Mutating a minibinder against a BON domain-containing protein from Cupriavidus

Target sequence: MATQNYFGYVVRGSARPLADALFEASVSVERDGQTVILSGPLGSHRTLERAMAEGIAWGKVWIDMRELGYTDIRGSQRKTGLRTN

Starting binder sequence: SINRALAEQLEKADRLEELFKERNEERGGADDDLLERYKEIKDSFREAARAGDAKRAFDLAKQLLEVARELSQ

Predicted complex (target, then binder):
């Protein structure tokens, strides 16, 4: 299992062994000790490392989309508006 | 479960579309092409999610996020 902290979430990428040396990817996303999402099966991969990495990637995409806010779009994303370019 | 996660992501995508439309109008249609692409990807994402095609849905969610980031700039 691989673990990454990301925008205050904990993302845990997992790999479950399957037949024929394949690995099933999955991910959990957690915040403040609470599970926010459990993905279920995300597909199979030929290595444990790839399955865990895909789980992590999925979790980060889910978080990134969730974290896009109305303030970021309509309000002053001050960092962007303050940049000289 | 993957169905719940995908449903939440789709609901967010729908809400973001409304904001992107409003901002695009304020900017005189500057992002018309990009907004059209966002809508097309979102519709494909909905189809993949309804079909239970987790791999395709994930690939489309990545594309949707990239376009959403461009629209947010």
């Amino acid at each position: 299992m691989a673990t990454q902290n990301y925008f205050g979430y904990v993302v845990r990428g997992s790999a479950r062994p399957l037949a024929d040396a394949l690995f099933e990817a999955s991910v959990s996303v957690e915040r403040d000790g609470q599970t926010v999402i459990l993905s279920g099966p995300l597909g199979s991969h030929r290595t444990l490392e790839r399955a865990m990495a895909e789980g992590i990637a999925w979790g980060k995409v889910w978080i990134d989309m969730r974290e896009l806010g109305y303030t970021d779009i309509r309000g002053s994303q001050r960092k962007t508006g303050l940049r000289t370019n | 479960s993957i169905n719940r996660a995908l449903a939440e992501q789709l609901e967010k995508a729908d809400r973001l579309e409304e904001l992107f439309k409003e901002r695009n109008e304020e900017r005189g249609g500057a992002d018309d092409d990009l907004l059209e692409r966002y809508k097309e990807i979102k519709d494909s994402f909905r189809e993949a999610a309804r079909a239970g095609d987790a791999k395709r849905a994930f690939d489309l969610a990545k594309q949707l996020l990239e376009v959403a980031r461009e629209l947010s700039q």

Every structure and effect described here is a computed prediction, not a measurement.

1. With the starting binder as the baseline, is the predicted effect of E22R + K62A + L65I on affinity positive, negative, or null? Result: Strongly negative. In the baseline, binder Glu22 forms a salt bridge with target Arg74, binder Lys62 rests on target Val61, and binder Leu65 covers target Val61, Asp64 and Met65. The candidate cannot be placed reliably on the target. Repulsion between the new arginine and target Arg74 may contribute, but no mutation is tested alone.

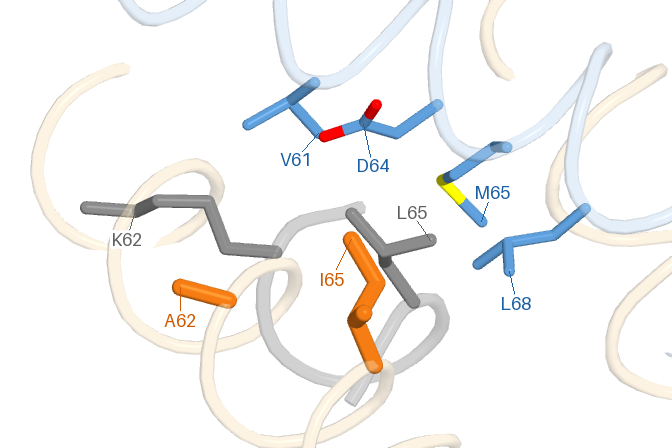
Binder mutations L65I and K62A near target Val61, Asp64, Met65 and Leu68, with old side chains gray, new ones orange and target residues blue. Only one of the repeated predictions is pictured each time, with dashes for its possible hydrogen bonds; the description keeps to bonds found in a majority of the models.

2. What is your best estimate: does I2Q + L6A strengthen, weaken or preserve binding? Result: Strengthens, by this prediction. Neither original residue has a steady target contact. Now binder Gln2, in the opening loop, grazes target Pro41, and binder Ala6, in helix 1, grazes target Trp58. Binder Glu8 also gains packing against target Ile37. A smaller residue at position 6 may let the helix settle better, though either mutation could be responsible. Both enter the baseline.

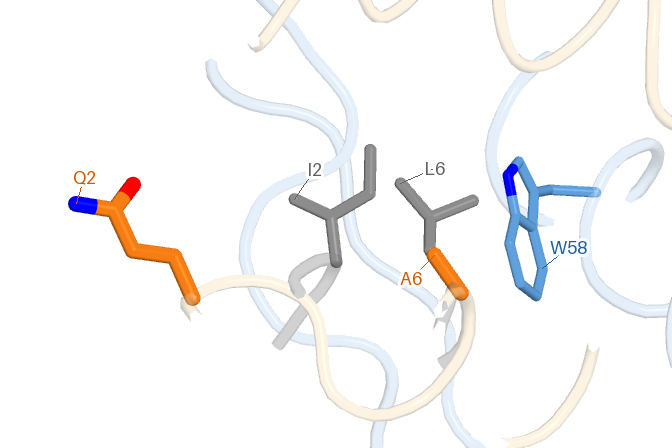
I2Q + L6A near target Trp58, with the old binder laid onto the new pose.

3. Rate L34I for predicted binding: helps, hurts, or neutral? Result: Hurts badly. Binder Leu34 sits in helix 2 without a steady target contact, and the candidate has no dependable bound arrangement. The contacts do not explain this. Isoleucine branches at its beta carbon, next to the backbone, and might disturb the binder's own fold.

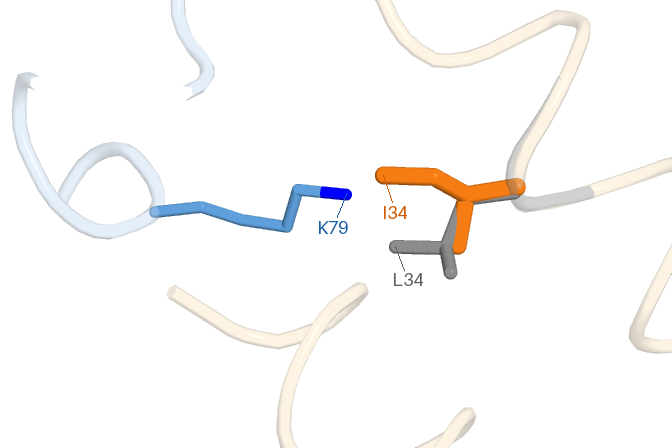
L34I laid onto the earlier design's pose, with target Lys79.

4. Is the expected effect of K12F + L71F on affinity positive, negative, or null? Result: Negative, by a wide margin. Binder Lys12 lies against target Met65 and Arg66 and hydrogen-bonds to the backbone of target Arg66 and Leu68, while binder Leu71, in helix 3, has no lasting contact. No convincing complex emerges after mutation. A phenyl ring cannot make those hydrogen bonds, but added bulk at position 71 could also be the cause.

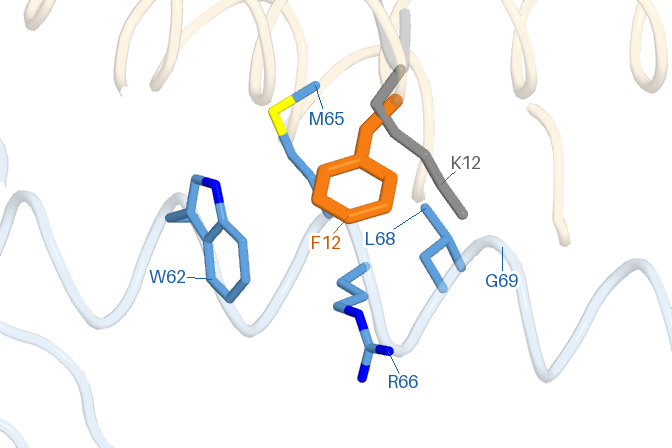
K12F beside target Trp62, Met65, Arg66 and Leu68.

5. Would you expect L16Y + F58V to strengthen, weaken or preserve binding? Result: Weakens it greatly, by this prediction. Binder Leu16, in helix 1, meets target Met65 and Leu68, and binder Phe58, in helix 3, meets target Ala57, Trp58 and Val61. The candidate's placement is too uncertain to assign new contacts. Two hydrophobic sites change together, one gaining a bulky phenol and the other a beta-branched side chain, and either might fit poorly.

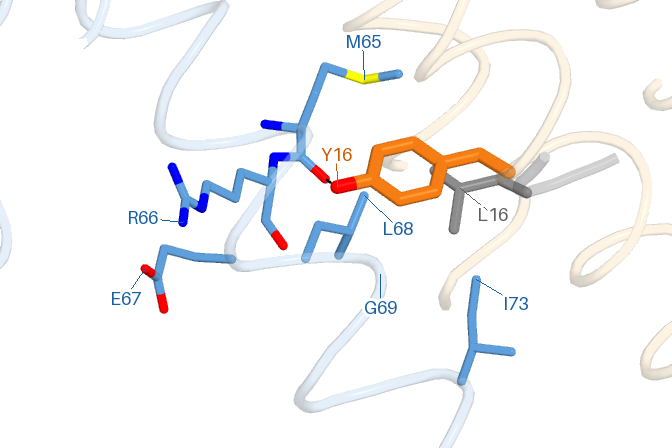
L16Y near target Met65, Arg66, Leu68 and Ile73.

6. Rate A5I for modelled binding: helps, hurts, or neutral? Result: Helps. Binder Ala5, in helix 1, touches target Ile37, Ser39 and Trp58, where a strand meets a helix. Isoleucine keeps these partners and reaches target Trp62, probably filling a largely hydrophobic hollow more completely. Binder Arg4 also gains a backbone-to-backbone hydrogen bond with target Ser39, although binder Gln9 loses its packing against Trp62. A5I is carried forward.

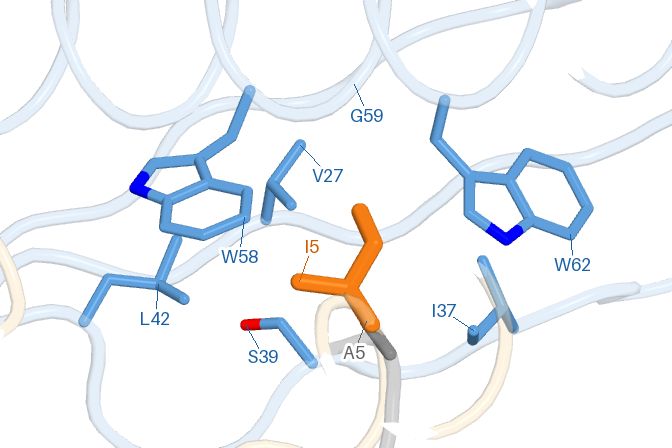
A5I among target Ile37, Ser39, Trp58 and Trp62.

7. Is the computed effect of F58I on affinity positive, negative, or null? Result: Strongly negative. Binder Phe58 spans target Glu54, Ala57, Trp58 and Val61, and isoleucine retains all but Glu54. Contacts also shift along binder helix 1, where Lys12, Leu16 and Arg23 lose packing. The small local change hardly explains so large a drop. Beta branching may suit this helical site poorly and alter how the binder sits.

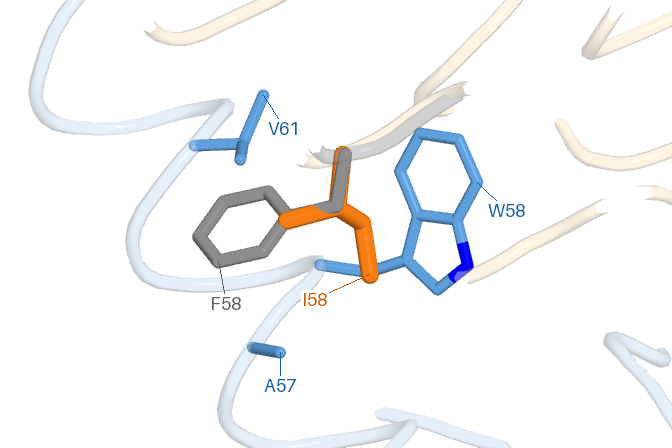
F58I with target Ala57, Trp58 and Val61, the old binder laid onto the new pose.

8. By your estimate, does I5A + K12L + R23Q strengthen, weaken or preserve binding? Result: Weakens it sharply, as modelled. No trustworthy pose is found. I5A undoes a favorable mutation, K12L puts a nonpolar group where lysine meets target Met65 and Arg66, and R23Q replaces an arginine that hydrogen-bonds to the backbone of target Ile73. Losing binder Ile5 probably contributes, but its share is unknown.

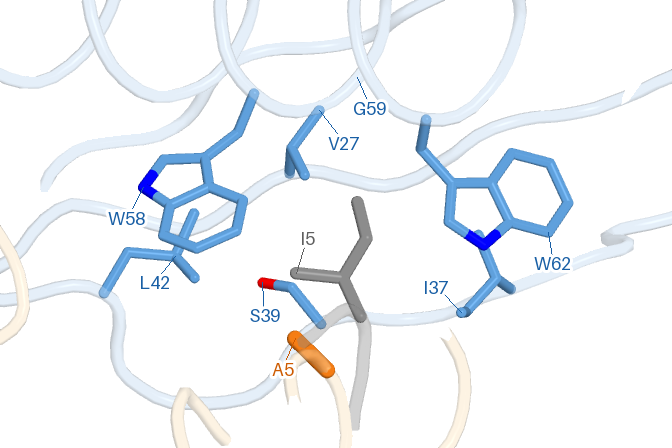
I5A laid onto the earlier design's pose, among target Ile37, Ser39, Trp58 and Trp62.

9. Rate N3D + R69F for expected binding: helps, hurts, or neutral? Result: Hurts severely. Binder Asn3 only brushes target Ser39, Pro41, Leu42 and Trp58, whereas binder Arg69, in helix 3, forms a salt bridge with target Asp64. The candidate yields no reliable complex. Phenylalanine cannot pair with that charge, which is a plausible cause, though the new negative charge in the binder's loop may matter too.

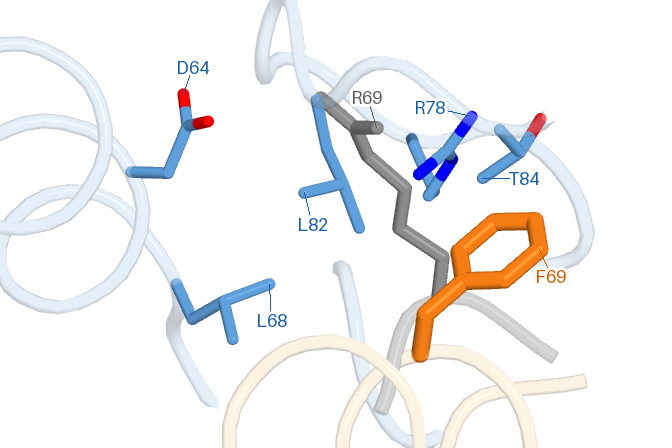
R69F near target Asp64, Leu68 and Arg78.

10. Is the predicted effect of E8D + Q9M + A54Q on affinity positive, negative, or null? Result: Positive. Binder Asp8 keeps the glutamate's contact with target Ile37 and adds a hydrogen bond to target Trp62. Where binder Gln9 meets only target Met65, methionine also covers target Val61 and Trp62, a nonpolar patch that should suit its flexible chain. Binder Gln54 turns alanine's glancing contact with target Leu42 and Gly43 into steady packing. The credit cannot be divided, and all three join the baseline.

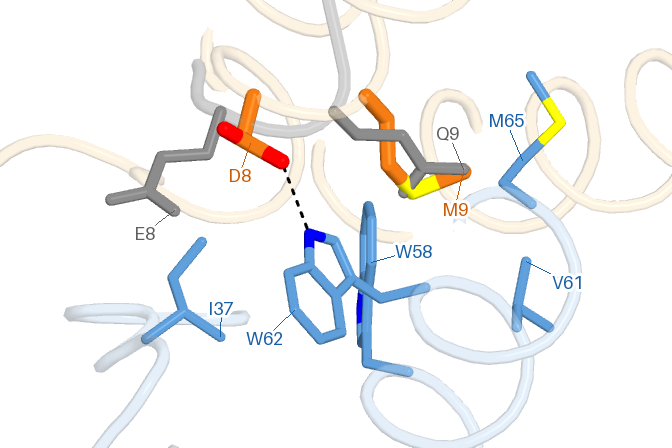
Q9M and E8D against target Ile37, Val61, Trp62 and Met65.

11. What is your best estimate: does I5Y + F58V strengthen, weaken or preserve binding? Result: Weakens it greatly, by this prediction. Binder Tyr5 keeps isoleucine's partners, reaches target Val27 and hydrogen-bonds to the backbone of target Trp58 and Gly59. However, binder Val58 holds only Trp58, and the backbone bond from binder Arg4 to target Ser39 disappears. Tyrosine may crowd the hollow, but given F58I, another beta-branched residue at position 58 could be enough.

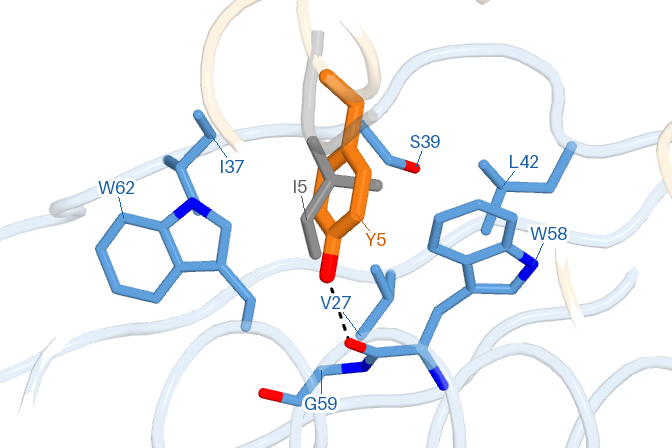
I5Y among target Val27, Ile37, Trp58, Gly59 and Trp62.

12. Rate K62L + L65V for predicted binding: helps, hurts, or neutral? Result: Neutral, and the baseline stays. In helix 3, binder position 62 only skims target Val61 as either lysine or leucine. Binder Val65 keeps leucine's contacts with target Asp64 and Met65 and adds Val61. A smaller nonpolar side chain seems adequate for this stretch of the target helix.

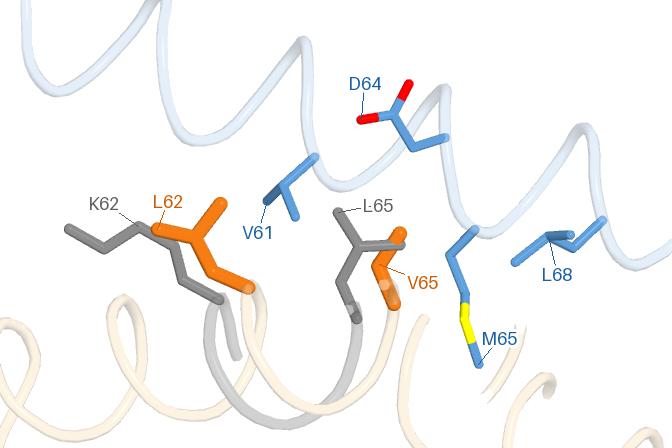
L65V and K62L facing target Val61, Asp64, Met65 and Leu68.

13. Is the modelled effect of I5V + L19Y + L65R on affinity positive, negative, or null? Result: Essentially null, so none is kept. Binder Val5 has the same partners as isoleucine. Binder Tyr19 reaches target Asp72, where leucine has no steady contact, and binder Arg65 retains packing against target Asp64 and Met65 while adding Val61 and a salt bridge to Asp64. The added contacts may be worth little, or gains and losses may cancel.

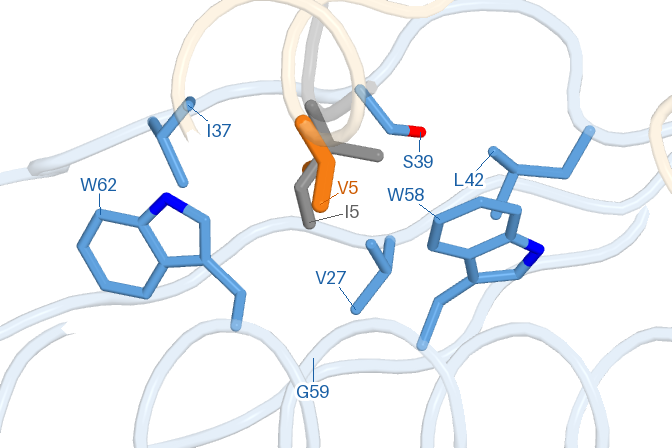
I5V among target Ile37, Ser39, Trp58 and Trp62.

14. Would you expect Y38F to strengthen, weaken or preserve binding? Result: Preserves it, by this prediction. Binder Tyr38, in helix 2, makes only marginal contact with target Met65, and phenylalanine makes no steady contact. The hydroxyl group appears to add little at the interface. The baseline keeps tyrosine.

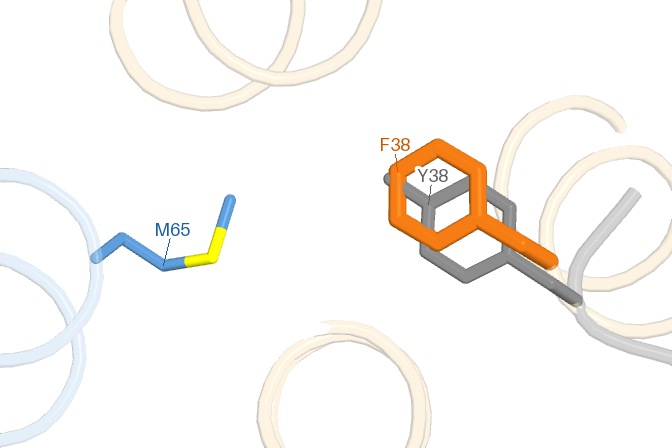
Y38F near target Met65.

15. Rate K12Q for computed binding: helps, hurts, or neutral? Result: Neutral, and it is not adopted. In this baseline, binder Lys12 only grazes target Met65 and Arg66. Glutamine does likewise and also brushes target Gly69. The positive charge therefore seems dispensable. Polarity might still matter, but the nonpolar replacements in candidates 4 and 8 come with other mutations.

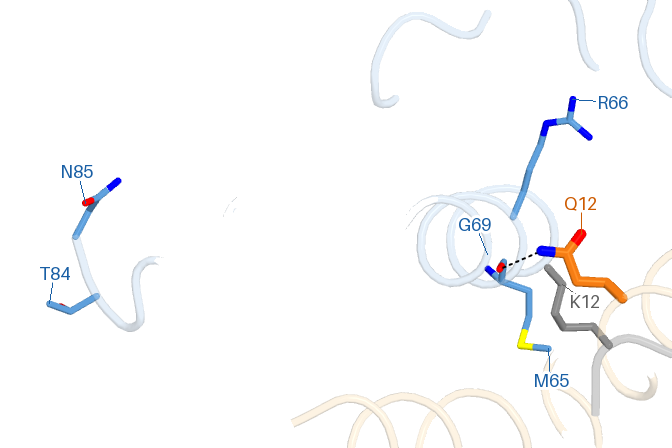
K12Q beside target Met65, Arg66 and Gly69.

16. Is the expected effect of I5V alone on affinity positive, negative, or null? Result: About null. Like isoleucine, binder Val5 contacts target Ile37, Ser39, Trp58 and Trp62. Although a carbon smaller, it still reaches the Trp62 that alanine misses just before A5I, which suggests that either branched side chain fills the hollow adequately. Ile5 stays in the baseline.

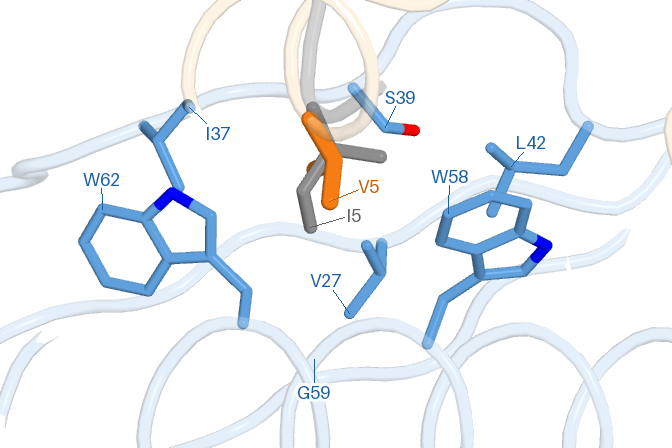
I5V with target Val27, Ile37, Ser39, Trp58 and Trp62.

17. By your estimate, does N3Y strengthen, weaken or preserve binding? Result: Weakens, as modelled. Binder Asn3 lightly touches target Ser39, Pro41, Leu42 and Trp58, while tyrosine grazes only Ser39. Binder Ser1 leaves target Pro41, binder Ala6 loses its packing against target Trp58, and binder Arg4 loses its backbone bond to target Ser39. The large ring probably displaces the start of the binder chain.

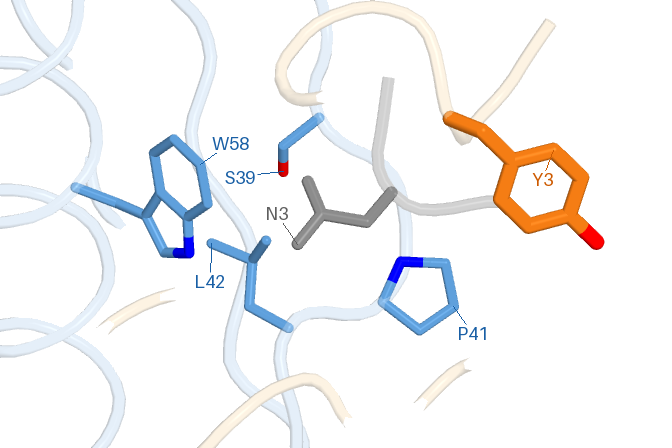
N3Y near target Ser39, Pro41, Leu42 and Trp58.

18. Rate S1N + A6V for predicted binding: helps, hurts, or neutral? Result: Hurts. Binder Asn1 gives up serine's contact with target Pro41. Binder Val6 still meets target Trp58, but binder Ala57 no longer packs there, and the backbone bond between binder Arg4 and target Ser39 is lost. Extra bulk at position 6 may push the binder outward, although S1N could equally contribute.

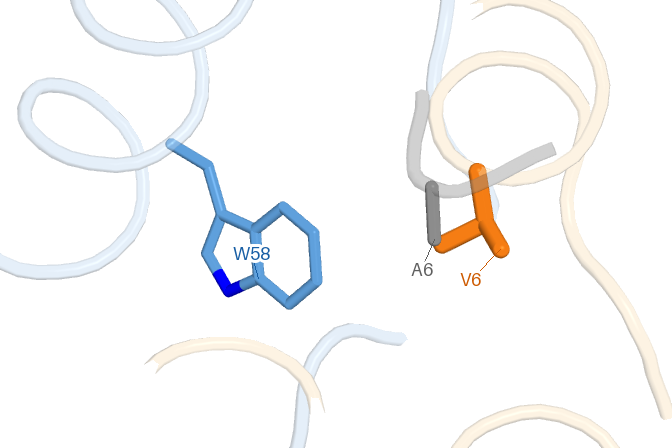
A6V against target Trp58.

19. Is the computed effect of Q2D + F58A on affinity positive, negative, or null? Result: Roughly null, leaving the baseline unchanged. Binder Asp2, like glutamine, skims target Ser39, Gly40 and Pro41. Binder Ala58 keeps target Trp58 but loses Glu54, Ala57 and Val61, so the contacts do not explain the tolerance. Unless Q2D compensates, the ring is dispensable, and helix-friendly alanine may suit this site better than isoleucine or valine.

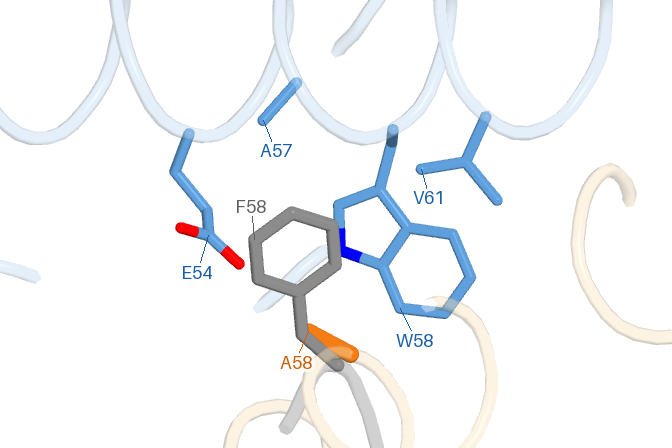
F58A facing target Glu54, Ala57, Trp58 and Val61.

The best design overall is candidate 10, which carries I2Q + A5I + L6A + E8D + Q9M + A54Q. Its interface is modelled with confidence, and its predicted binding is far better than that of the start.

Final binder sequence: SQNRIAADMLEKADRLEELFKERNEERGGADDDLLERYKEIKDSFREAARAGDQKRAFDLAKQLLEVARELSQ

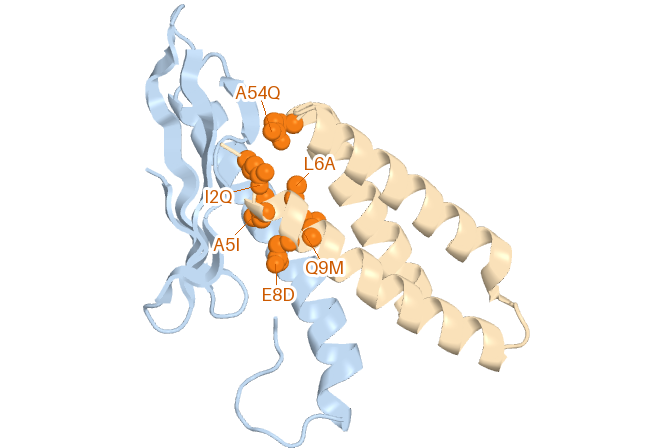
The whole final complex, with the target pale blue, the binder pale orange and side chains that differ from the start as orange spheres.

The predictions favor a binder whose helices 1 and 3 cover target Trp58, Val61, Trp62 and Met65, along with neighboring Ile37 and Ser39. The clearest preference is for a medium, branched hydrophobic residue, isoleucine or valine, at binder position 5. Combined mutations support a small Ala6 against target Trp58, a hydrogen-bonding Asp8 and nonpolar Met9 at target Trp62, and Gln54 against target Leu42 and Gly43. The favored design also keeps binder Leu16 on target Met65, binder Arg69 paired with target Asp64, and the backbone of binder Arg4 bonded to target Ser39.

On the binder, position 58 accepts phenylalanine, or alanine alongside Q2D, and position 12 accepts lysine or glutamine. Position 65 tolerates leucine, valine or arginine in the combinations tried. The predictions disfavor beta branching at position 58, tyrosine at position 3 and isoleucine at position 34. With less certainty, because other mutations accompany them, they also disfavor tyrosine at position 5, larger residues at position 6, nonpolar residues at position 12 and loss of Arg69.